Student: The target is an AMP-binding protein from Pseudomonadota, possibly a single domain: MLLPLSDVPRWYAERKPHGTIAIRHGQDTLTWDELEHGANRRARAFMAKGVKPGDFVAIGLPNGNAFFETSFAVWKCGATPTSLSWRGA

The starting binder is a nanobody: QVQLVETGGGLVQAGGSLRLSCAASGNIFGIDAMGWYRQAPGKQRELVAAINRGGNTKYADSVQGRFTISRDNAKNAVYLQMNSLTPEDTAVYFCNAAILQIGPYLELYAYWGQGTQVTVSS

Where do they meet?

Tutor: All structures and binding effects here are computed predictions rather than measurements. Numbering runs sequentially along each chain, without an antibody scheme.

In the binder's CDR3 loop, Leu100, Leu106 and Leu108 cover an aromatic target patch that includes Trp32, Phe67, Phe68, Phe72 and Trp75, while binder Tyr105 lies along a target strand. Asp32 of CDR1 meets target Trp75 and Thr80. Ala50, Asn52 and Lys58 of CDR2 gather around target Phe56.

Student: Binder Leu106 touches target Ile23, Trp32, Phe68 and Phe72, and pairs backbones with Ala22. Is L106Y a gain-of-affinity edit?

Tutor: No, predicted affinity is about unchanged. Tyrosine keeps the backbone bond and hydrogen-bonds to target Tyr12, but gives up Ile23 and Phe72. Contacts shift elsewhere too, so gains may offset losses. The parent sequence, meaning the best design so far, stays.

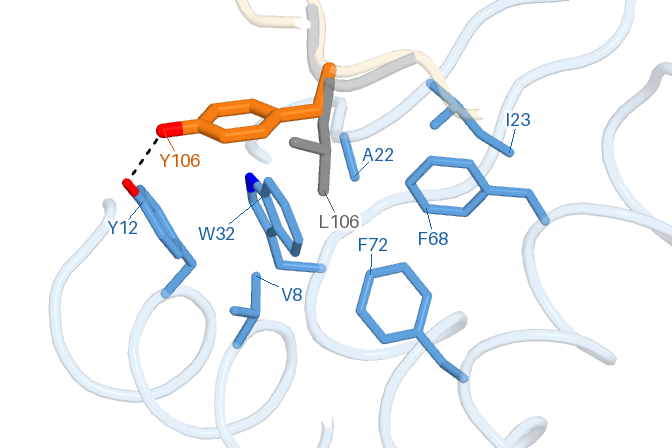
L106Y near target Tyr12, Trp32 and Phe68, with the old side chain gray, the new one orange and target residues blue. Only one of the repeated predictions is pictured each time, with dashes for its possible hydrogen bonds; the text follows the consensus of the predictions, so the two can differ.

Student: Binder Tyr105 lies against target Ile21, Ala22 and Arg24, hydrogen-bonding to the arginine. I need a candidate at least as good as the parent sequence. Does Y105S clear that bar?

Tutor: No, it is predicted to fall short. No reliable pose emerges, but serine is probably too short to cover that strand.

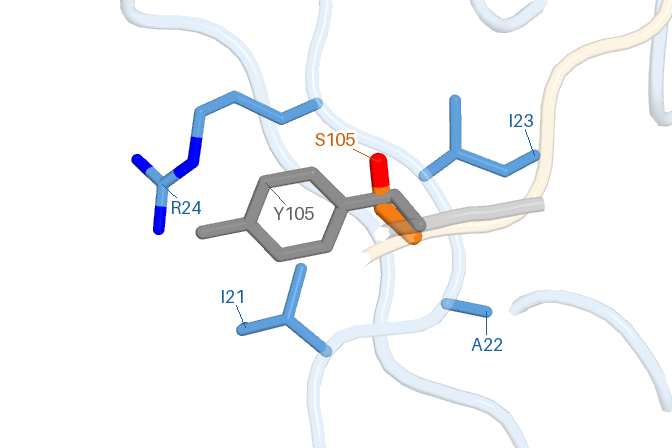
Y105S beside target Ile21, Ala22 and Arg24.

Student: Back to binder Leu106 on the aromatic patch: does L106T improve binding?

Tutor: No, modelled binding stays about the same. Threonine keeps target Trp32 and the backbone pairing with Ala22, and adds a hydrogen bond to that backbone, perhaps compensating for lost packing.

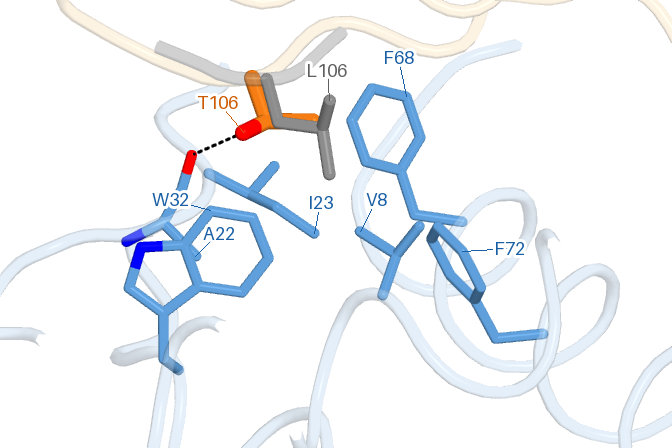
L106T near target Ala22, Trp32 and Phe68.

Student: Binder Asp32 touches target Thr80 and hydrogen-bonds to Trp75. Does D32Q gain affinity?

Tutor: No, it reduces predicted affinity. The pose is uncertain, but a longer, neutral side chain may fit that hydrogen bond poorly.

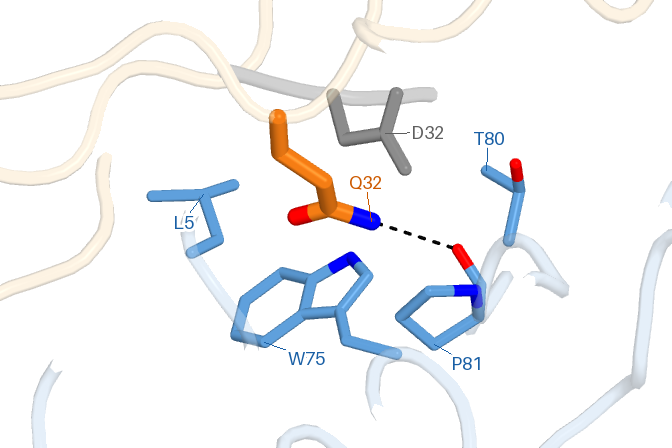
D32Q beside target Trp75 and Thr80.

Student: Binder Asn52 rests on target Phe56 and hydrogen-bonds to Thr80, while binder Leu106 contacts the aromatics. Does N52L+L106F at least match the parent sequence?

Tutor: No, the prediction is worse, with no dependable pose. Leucine cannot make asparagine's side-chain hydrogen bond, and phenylalanine might crowd the patch. Either edit could be responsible.

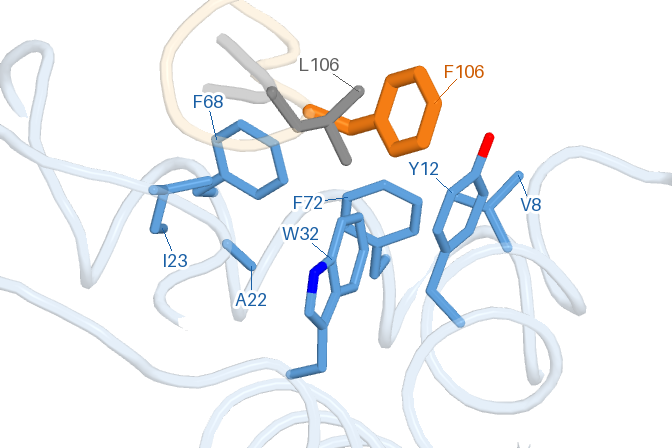
L106F, overlaid on the earlier design's pose, near target Trp32, Phe68 and Phe72.

Student: Binder Ile51 only grazes target Phe56, and binder Ala110 grazes target Ser83. Does I51P+A110L bind better?

Tutor: No, it is expected to bind worse, and its placement is unresolved. Proline could distort the strand leading into CDR2, or leucine could be awkward beside a polar serine.

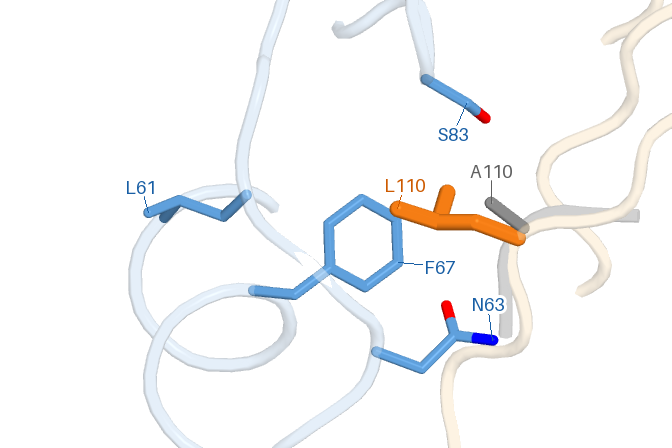
A110L, overlaid on the earlier design's pose, near target Asn63, Phe67 and Ser83.

Student: Is D32K, replacing the binder's aspartate at target Trp75 and Thr80, a gain-of-affinity edit?

Tutor: No, computed affinity drops, with no trustworthy pose. Lysine's side chain cannot accept a hydrogen bond from tryptophan. Together with glutamine, it suggests a preference for a short acceptor here.

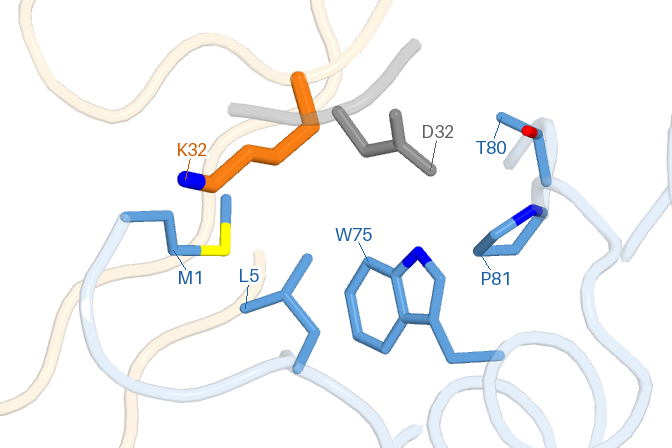
D32K near target Leu5, Trp75 and Thr80.

Student: Binder Ala110 has just that slight contact with target Ser83. Is A110D at least as good as the parent sequence?

Tutor: Yes, and it is predicted to surpass it. Aspartate hydrogen-bonds to target Ser83, and binder Tyr37 gains a bond to that serine's backbone. Giving the serine a polar partner plausibly helps. A110D is carried forward.

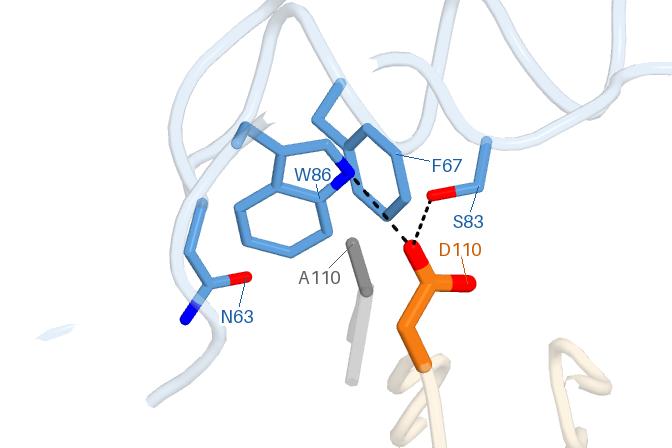
A110D near target Asn63, Ser83 and Trp86.

Student: Binder Leu100 now skims target Leu5 and Phe72, and binder Leu106 still sits among the aromatics. Does L100I+L106F strengthen binding?

Tutor: No, predicted binding is far worse, and no pose is convincing. Branching near the backbone and a rigid ring might each disturb the fit around target Phe72, but their effects cannot be separated.

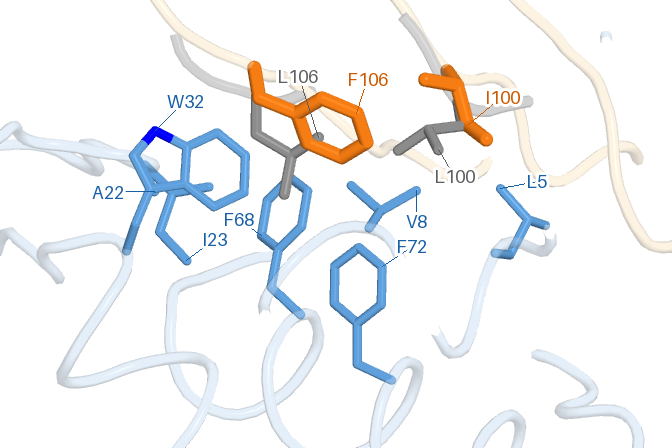
L100I+L106F near target Leu5, Trp32 and Phe72.

Student: With binder Tyr105 against target Arg24 and binder Leu106 on the patch, does Y105R+L106F raise affinity?

Tutor: No, modelled affinity falls sharply, without a settled pose. The new arginine may repel target Arg24. Each candidate containing L106F has fared worse, though none isolates that edit.

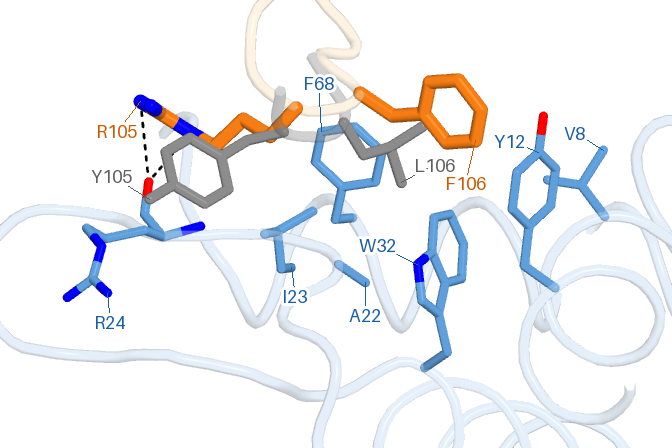
Y105R+L106F near target Arg24, Trp32 and Phe68.

Student: Y105D puts an acid where the binder's tyrosine meets target Ile21, Ala22 and Arg24. Does it hold level with the parent sequence?

Tutor: No, it falls short in the prediction. Its contacts are uncertain, but a charge complementary to arginine apparently cannot replace the ring's reach and packing.

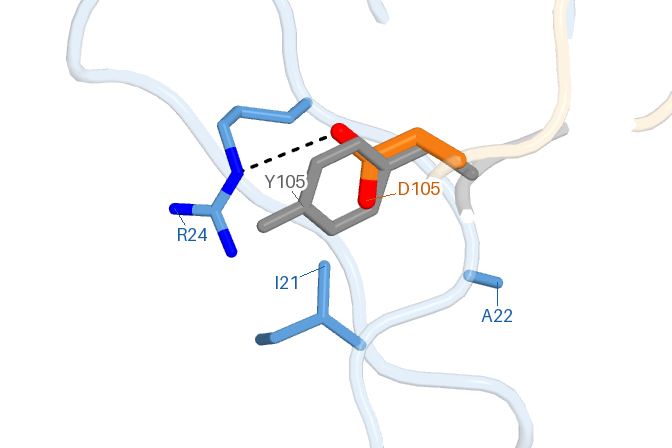
Y105D beside target Ile21, Ala22 and Arg24.

Student: Binder Arg53 brushes target Leu3 and Leu5, while binder Ala98 has no consistent contact. Does R53I+A98L make it bind better?

Tutor: Yes, predicted binding goes up greatly. Leu98 packs against target Pro81, while Ile53 has no steady partner. Binder Phe29 also settles onto target Leu5 and Val8, and binder Asp32 gains a hydrogen bond to target Thr80. Leucine may fill a gap, and removing arginine may let CDR1 seat more closely. Neither edit can take sole credit, and both join the parent sequence.

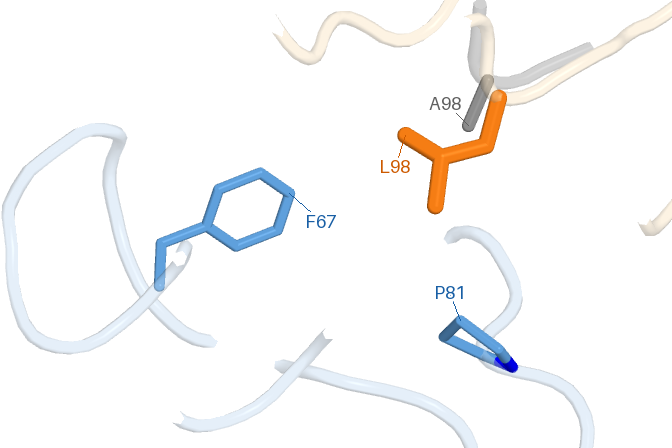
A98L beside target Phe67 and Pro81.

Student: Binder Phe29 now covers target Leu5 and Val8, and binder Tyr105 still lines the strand. Is F29S+Y105N an affinity gain?

Tutor: No, computed affinity declines. Ser29 merely brushes target Met1, and Asn105 only skims the strand, without the bond to target Arg24. Both smaller side chains give up packing, so either may contribute.

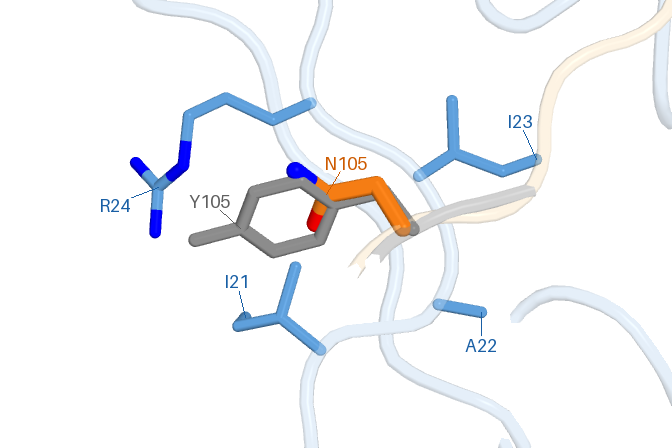
Y105N beside target Ile21, Ala22 and Arg24.

Student: Binder Leu108 nestles against target Phe67, Phe68 and Trp75. Does L108V clear the bar set by the parent sequence?

Tutor: No, it is predicted to fall far short. Valine touches target Phe68 and Phe72 but loses Phe67 and Trp75. Despite new contacts elsewhere, the recent gains at binder Phe29 and Asp32 vanish. Leucine's extra reach may help seat the whole interface.

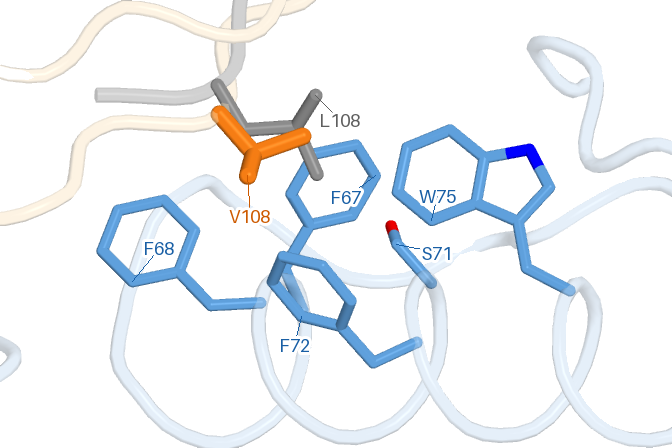
L108V among target Phe67, Phe68, Phe72 and Trp75.

Student: Binder Tyr109 hardly reaches target Asn63. Does Y109H improve binding?

Tutor: Yes, modelled binding improves. Histidine hydrogen-bonds to Asn63, probably because its smaller ring places a nitrogen within reach of the amide. Y109H enters the parent sequence.

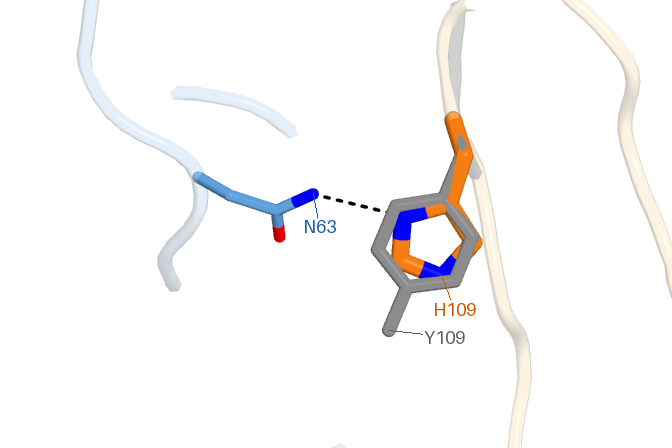
Y109H beside target Asn63.

Student: Binder Leu108 keeps its aromatic partners, and its backbone bonds to target Asn63. Is L108D a gain-of-affinity edit?

Tutor: No, it greatly reduces predicted affinity. Aspartate rests against target Asn63 and leaves the aromatics. New contacts appear elsewhere, but binder Asp32 loses target Thr80. Like valine, aspartate probably underfills the patch, and burying its charge would be costly.

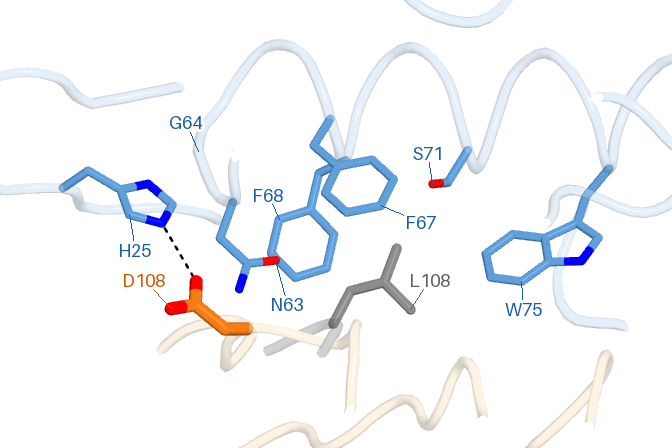
L108D near target Asn63, Phe67, Phe68 and Trp75.

Student: Binder Gly30 lightly touches target Met1 and Leu5. Is G30E at least a match for the parent sequence?

Tutor: No, the prediction is worse. Glutamate packs against target Leu5, so the contacts don't explain the decline. The loop may need glycine's flexibility.

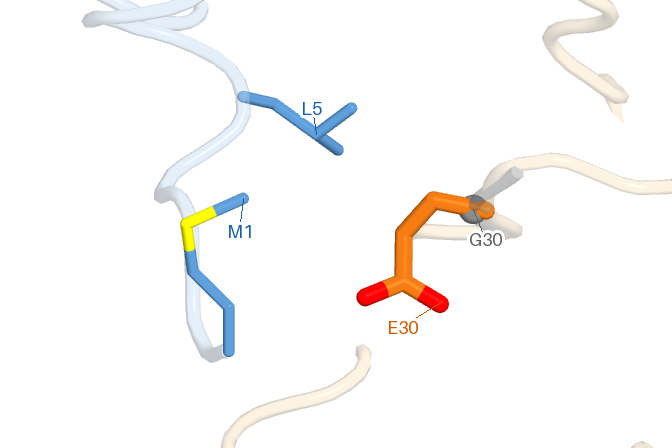
G30E beside target Met1 and Leu5.

Student: Which design comes out best overall?

Tutor: The one carrying R53I+A98L+Y109H+A110D, predicted to bind far better than the start, with a confidently modelled interface: QVQLVETGGGLVQAGGSLRLSCAASGNIFGIDAMGWYRQAPGKQRELVAAINIGGNTKYADSVQGRFTISRDNAKNAVYLQMNSLTPEDTAVYFCNALILQIGPYLELHDYWGQGTQVTVSS

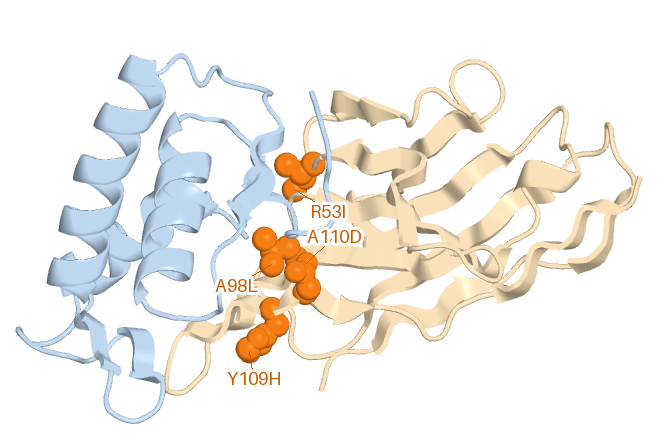
The final complex, with the target pale blue, the binder pale orange and side chains that differ from the start as orange spheres.

Student: So what does this target want from a binder?

Tutor: The predictions favor well-fitted hydrophobic side chains with hydrogen bonds around them. On the binder, that means leucine at 108 for the aromatic patch, tyrosine at 105 along the strand bearing target Arg24, and a short acceptor, aspartate, at 32 for target Trp75 and Thr80. Binder position 106 is more tolerant: leucine, tyrosine and threonine fare similarly, all keeping the backbone pairing with target Ala22.

They also favor binder Ile53 and Leu98 as a pair, with binder Phe29 against target Leu5 and Val8, and CDR2 around target Phe56. Compact polar residues help at 109 and 110: histidine for target Asn63, and aspartate near target Ser83, although that last bond is not among the final design's main contacts.

They disfavor shrinking or charging binder Leu108, trading Tyr105 for a small polar residue, lengthening Asp32 and putting glutamate at 30. L106F and the other edits seen only in losing pairs deserve caution, though their individual effects remain unknown.